Mutating a minibinder against a Rhodobacterales TnsA endonuclease N-terminal domain-containing protein

The binder covers a patch rich in arginine and lysine, made up of a long loop near the target's N-terminus, several strands and an adjoining helix. The target is a TnsA endonuclease N-terminal domain-containing protein from Rhodobacterales, and the binder is a helical design of 74 residues. All structures and binding effects here are computed, and none has been measured.

Target: MKDDIFNGAGDQPPLPSRATRRIAKRSKYSSRGGIVVQLRGWARPRIVFFESKLEQRVLFLLLARGDLIDLWEQPPSIAYWDDEGRRRTHFFDFLIRLSSGRRVAIAVKPAKRASRIGFVRDLQCIRAAMTKDFADDLVLITDQDFTKAEALNAERYHEFSRSRNEMAFERLSDVVRSMSFPTSVGALAKFLDAGDQSFRTVFIAIYEGLLSVDRTMPIDTDTAVYLGVVR

Starting binder: MLTREELYEILKEYFEKYSNYDEVDEAIDKEVPPEYHEILSKFLDFSESRSGRVSAEQLKEYWEKFWKEEEEKQ

Computed backbone of the complex, before any changes:
């Protein structure tokens, strides 16, 4: 399917991926791919690659963070000494920068495999070898750290944000302060009465902190909604 | 009982199919008899610590190096 073509000053192709390792050939058996990402501090959209379904899910969760400033998939590797004195290299899946200025190196691995190979022990050695020039912190994310629904919700937030309606969002912002909580997504969407923009505007408001839900479950019209705690 | 060469041919097939070590590990877990899981897991860790990405082109080199090191531990 051919992508939509836009006229105007913003109709340029996205920048290529920043990945430091060669992209594997396509295979019908592998869940590798790329998405177009626009972060607030980027002058243009950029292609971001992932090499598994788990990586894709983590990518959307990272992109959904309100404090994300930069993201680099497949950043440079780190050499370290393991606990047996062997020289090894570790390849992180992501390197992120947060609005606090903190940079976090992210390893993504299925919990079962991480347990089988003793990866948490290896991370102690990797953490000891990591300099502040590379990152301030190291985090392991596994499939046990989130639900599939949570990752899907983050993916939907990514998609809805690309077609955001600012007037609808402002209307929602104005009215939620006078409403009784808890309510439902459907009730808010009906009250907002913005047609195709109703549901997605509520959805965006959740991720931007105006509203709060249990993000570990699918977000649908019956989802219970609370007023956001801060912002 | 699978020989070292038979295990290599299985890995070759997986390294051609997948680009991620976690996916190869999953295939091994599902399709290869359990008595080989520990040694193959060690090999995947050995390979991953040198490449970070599954590479069918490097498989033979890494397989040979892995077994040379394993034999030297004895």

At the outset, binder D22, D25, D29 and E48 face a basic cluster formed by target K109, K112, R113 and R116. Each mutant is built on, and compared with, the best design so far, which I call the incumbent.

The mutant carrying D29E and D45Y is predicted to bind more tightly and becomes the incumbent. Binder E29 keeps the salt bridges to target K112 and R116. In helix 3, D45 paired with target R88 but sat near the like-charged D122. The tyrosine rests against target R88, I117 and F119 and hydrogen bonds to D122. Trading repulsion for packing probably helps, though neither mutation is tested alone.

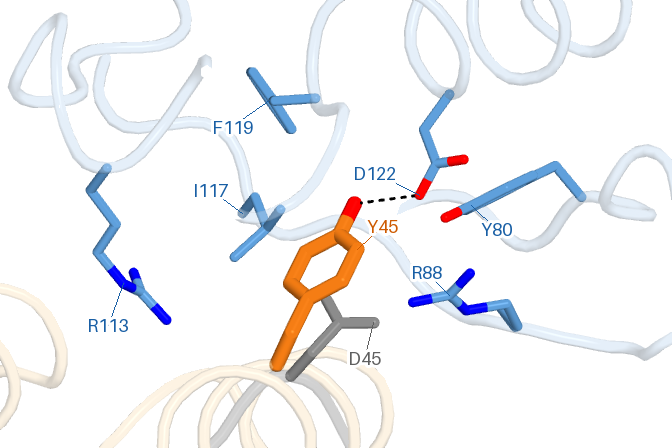
D45Y near target R88, I117, F119 and D122, with the old side chain gray, the new one orange and target residues blue. These views use one predicted model apiece and draw its polar contacts as dashes; only those that persist from model to model count as bonds in the text.

S49T, also in helix 3, outperforms in silico and is kept. Threonine preserves the serine's backbone hydrogen bond with target T89 and its contact with R88, and adds a hydrogen bond to that arginine. Its extra methyl may help orient the hydroxyl.

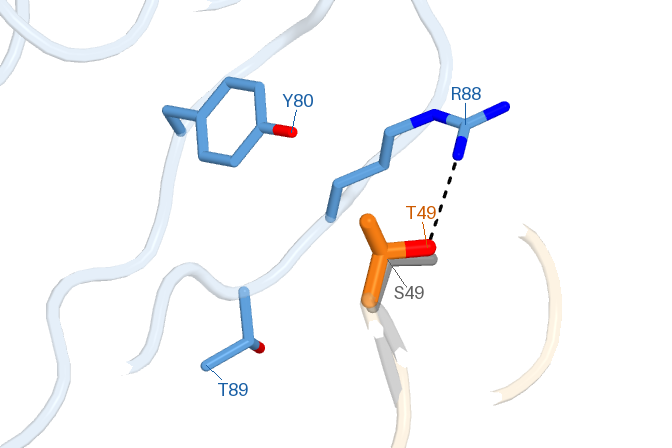
S49T with target Y80, R88 and T89.

With E69R, predicted binding is much weaker. The helix 4 glutamate only grazes target R86, whereas arginine brings positive charge close to both R86 and R88 of the target. Repulsion is the likely cause.

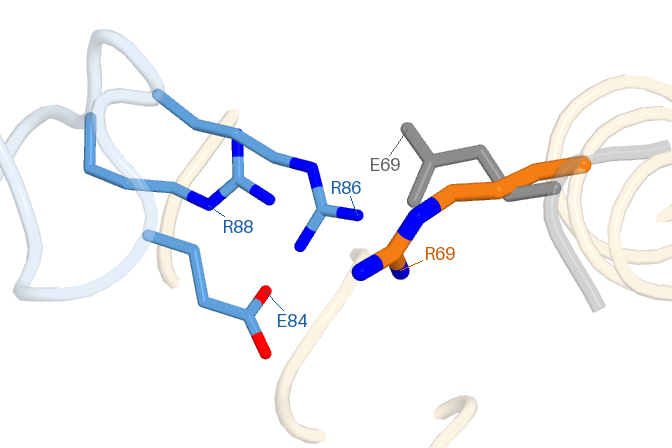
E69R with target E84, R86 and R88.

Y21K with E48D underperforms badly in silico. The mutant cannot be placed reliably on the target, so its contacts are unknown. Binder Y21 only brushed target R113, while E48 formed salt bridges with target K109 and R113. A shorter acid may fall short of them, and a lysine nearby may be repelled.

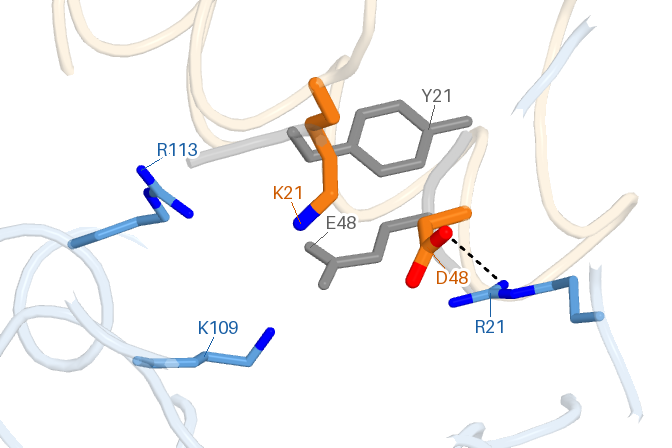
E48D and Y21K with target R21, K109 and R113.

Y45L plus R53K is predicted to bind more weakly. Leucine loses the tyrosine's hydrogen bond to target D122 and its close fit against I117 and F119. In the binder loop, lysine gains a salt bridge to target E51 but drops the arginine's hydrogen bond to the backbone of target R22. Either loss could be responsible.

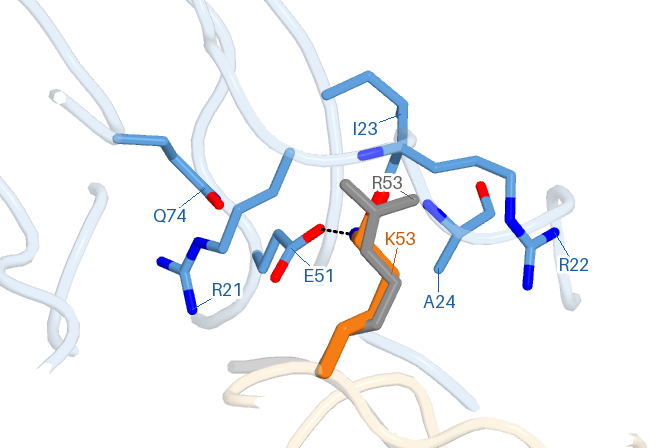
R53K with target R21, R22, I23, A24 and E51.

Y18F and K73R leave predicted binding about the same, so the incumbent stays. Phenylalanine leans on target Y29 as the tyrosine did, suggesting the hydroxyl is dispensable. Near the binder's C-terminus, arginine gains a salt bridge with target E84 but approaches target R88 as well as R86, so attraction and repulsion may cancel.

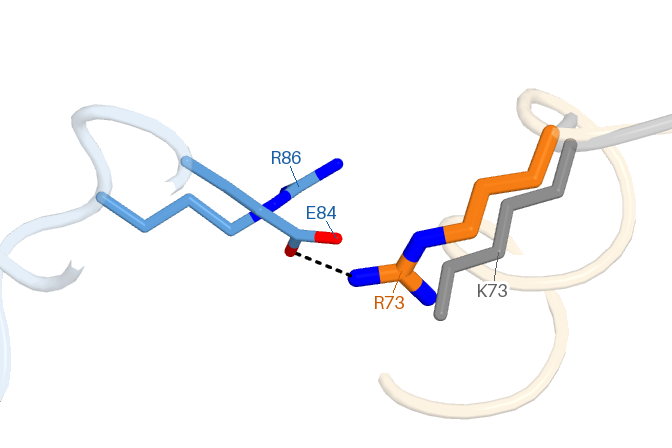
K73R with target E84 and R86.

Predicted binding is stronger with K17N and R50Q, and both are carried forward. Binder K17, in helix 1, lay against target Y29. Asparagine nestles against target K28 too and makes backbone-to-backbone hydrogen bonds with both. In helix 3, glutamine removes a positive charge beside target R88 while making little contact itself. Binder D22 also regains a salt bridge to target K109. Shedding positive charge plausibly suits this basic surface, but the credit cannot be divided.

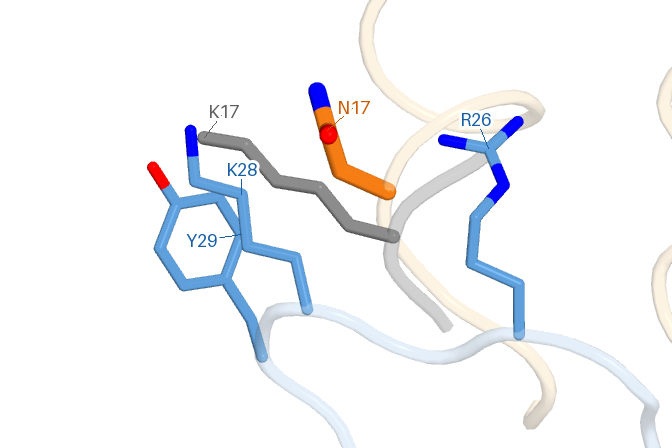
K17N with target R26, K28 and Y29.

The Q50W and R53Y mutant is predicted to bind far more weakly. Tryptophan, like glutamine, only skims target R88 and F91. Binder R53 lay along target R21, I23 and A24, hydrogen bonded to the R22 backbone and paired with E51, and tyrosine retains only the A24 contact. That makes R53Y the likelier culprit.

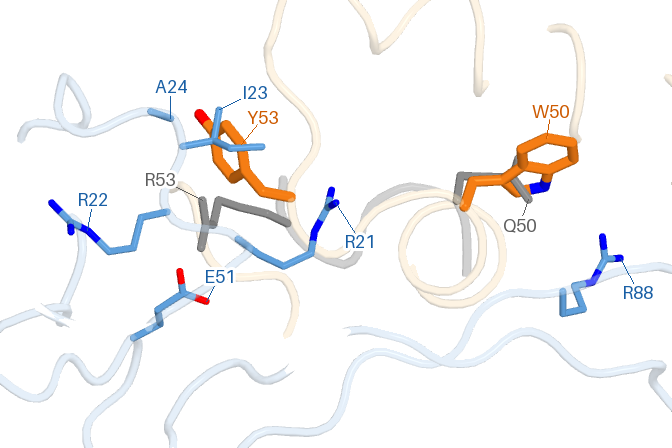
R53Y and Q50W with target R21, R22, I23, A24, E51 and R88.

Y21N underperforms in silico. Both side chains make only glancing contact with target R113, so direct contacts do not explain it. Elsewhere, binder D22 loses target K109, binder N17 eases away from target K28, and binder G52 loses its backbone hydrogen bond to target R21. Perhaps the ring helps hold helix 2 in position.

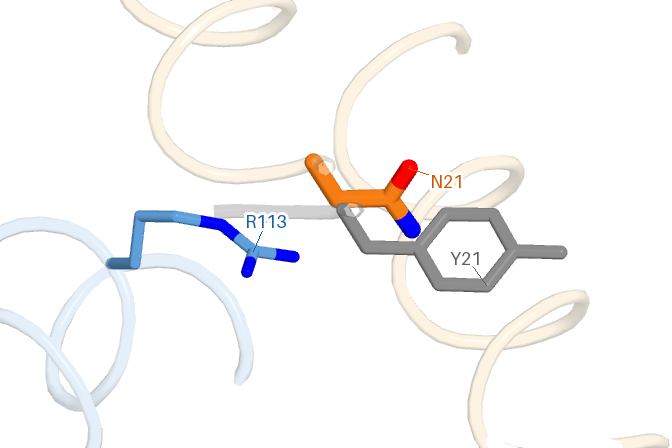
Y21N with target R113.

Y21W together with E29L makes no clear difference to predicted binding and is not kept. Tryptophan remains peripheral to target R113 and may preserve whatever support the tyrosine gives. Leucine gives up the salt bridges to target K112 and R116 but still presses against R116. Those bridges appear dispensable, unless the tryptophan compensates.

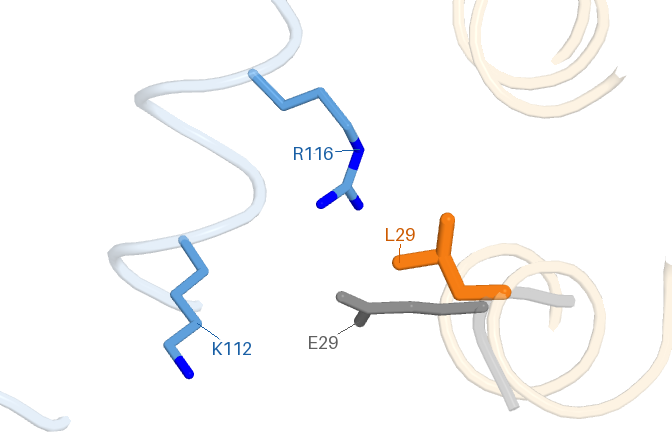
E29L with target K112 and R116.

K60R performs about the same in silico, leaving the incumbent in place. Neither side chain at this helix 4 position makes lasting contact with the target, and the charge is unchanged.

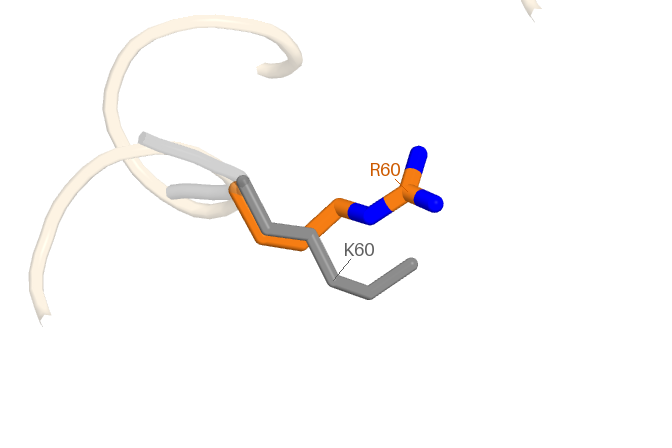
K60R, with no target residue close enough to draw.

For D22W with S41I, predicted binding is weaker. Tryptophan keeps the aspartate's contact with target P110 but cannot form its salt bridges to K109 and R113. Isoleucine in helix 3 touches target R116, as serine did. The lost charge pairing is the more obvious explanation.

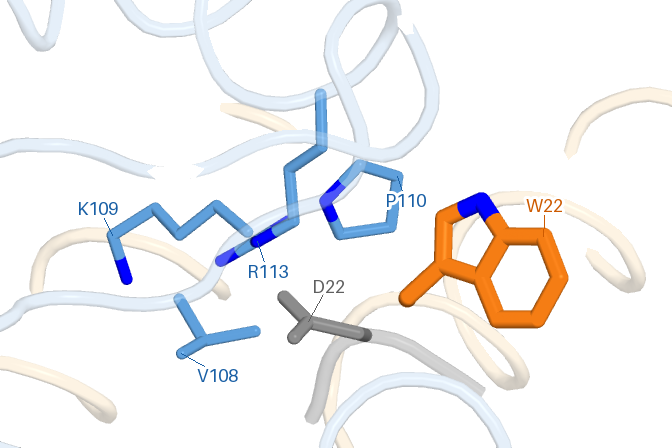
D22W with target V108, K109, P110 and R113.

Y18T combined with E48F is predicted to bind much more weakly, and no dependable bound arrangement emerges. The mutations remove the ring that lay against target Y29 and the acid that paired with target K109 and R113. Both mutants that alter E48 fare this way, which implicates it, although each carries a second mutation.

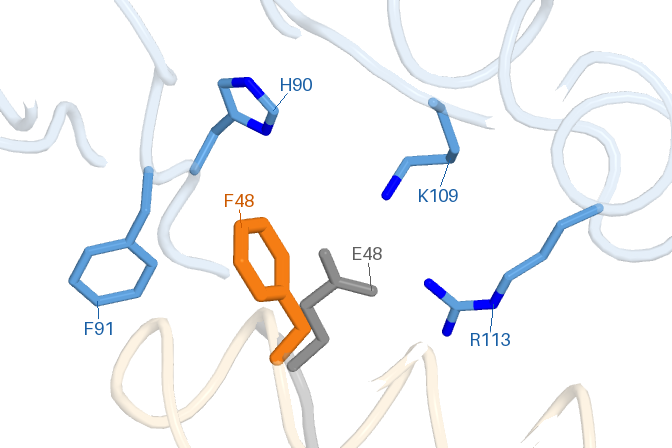
E48F, with the variant laid onto the earlier design's pose, near target H90, F91, K109 and R113.

A27L, in helix 2, underperforms in silico. Neither alanine nor leucine steadily contacts the target, yet binder N17 loses its packing with target K28 and binder D22 its bridge to target K109. The larger side chain may disturb the binder's own packing.

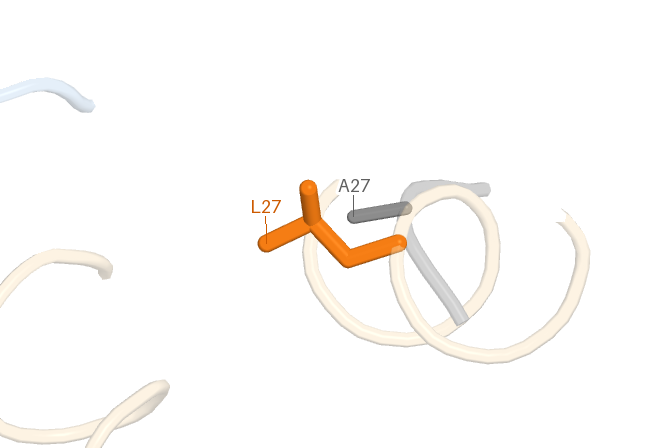
A27L, with no target residue within drawing range.

Shortening two acids with E23D and E69D gives weaker predicted binding. Binder D23 still hydrogen bonds to target S30, but loses the glutamate's snug fit there and its bond to the S31 backbone. Binder E69, which in this incumbent forms salt bridges with target R86 and R88, loses steady contact as aspartate. Reach seems to matter along with charge.

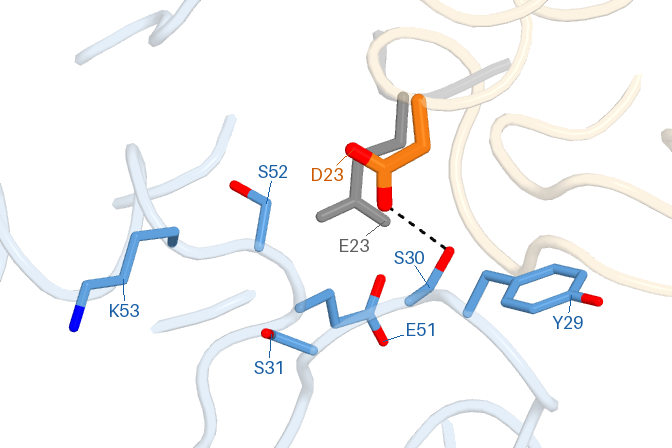
E23D with target Y29, S30, S31 and E51.

S19T with T49S is predicted to bind more weakly. In the binder's first loop, threonine keeps the backbone hydrogen bond to target S30 and adds contact with A24, while binder N17 loses its backbone bond to target K28. Binder S49 holds the same contacts with target R88 and T89 as T49, so these do not explain the drop. Still, it reverses a mutation that helped on its own.

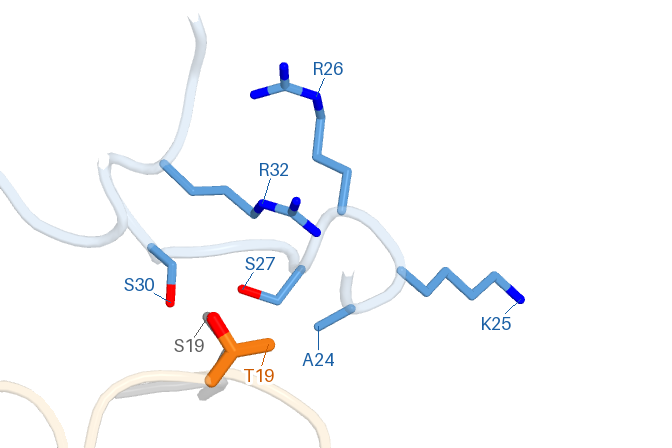
S19T with target A24, S27, S30 and R32.

The best design overall carries K17N, D29E, D45Y, S49T and R50Q. It is predicted to bind far more tightly than the starting design, with a confidently modelled interface.

Final binder: MLTREELYEILKEYFENYSNYDEVDEAIEKEVPPEYHEILSKFLYFSETQSGRVSAEQLKEYWEKFWKEEEEKQ

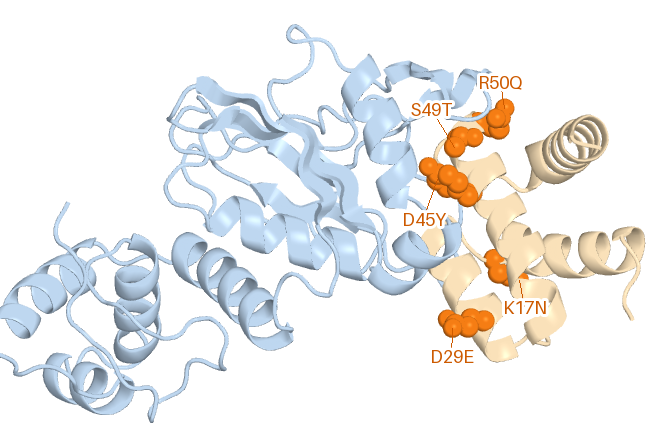
The final complex, with the target pale blue, the binder pale orange and side chains that differ from the start as orange spheres.

The predictions favor acids aimed at the target's basic residues: aspartate at binder position 22 and glutamate at 48 for target K109 and R113, and glutamate at 69 for target R86 and R88. The acid at binder position 29 looks more negotiable. They also favor tyrosine at binder position 45 against target I117, F119 and D122, threonine at 49 beside target R88 and T89, and neutral glutamine at 50. Along the target's N-terminal loop, the preferred binder residues are asparagine at 17, an aromatic at 18, glutamate at 23 and arginine at 53, which also reaches target E51. Several of these preferences rest on paired mutations.

Away from the main contacts, the predictions favor keeping an aromatic at binder position 21 and alanine at 27. They argue against adding positive charge near target R86 and R88, shortening the interface glutamates, or replacing binder D22, E48 or R53 with bulky aromatics.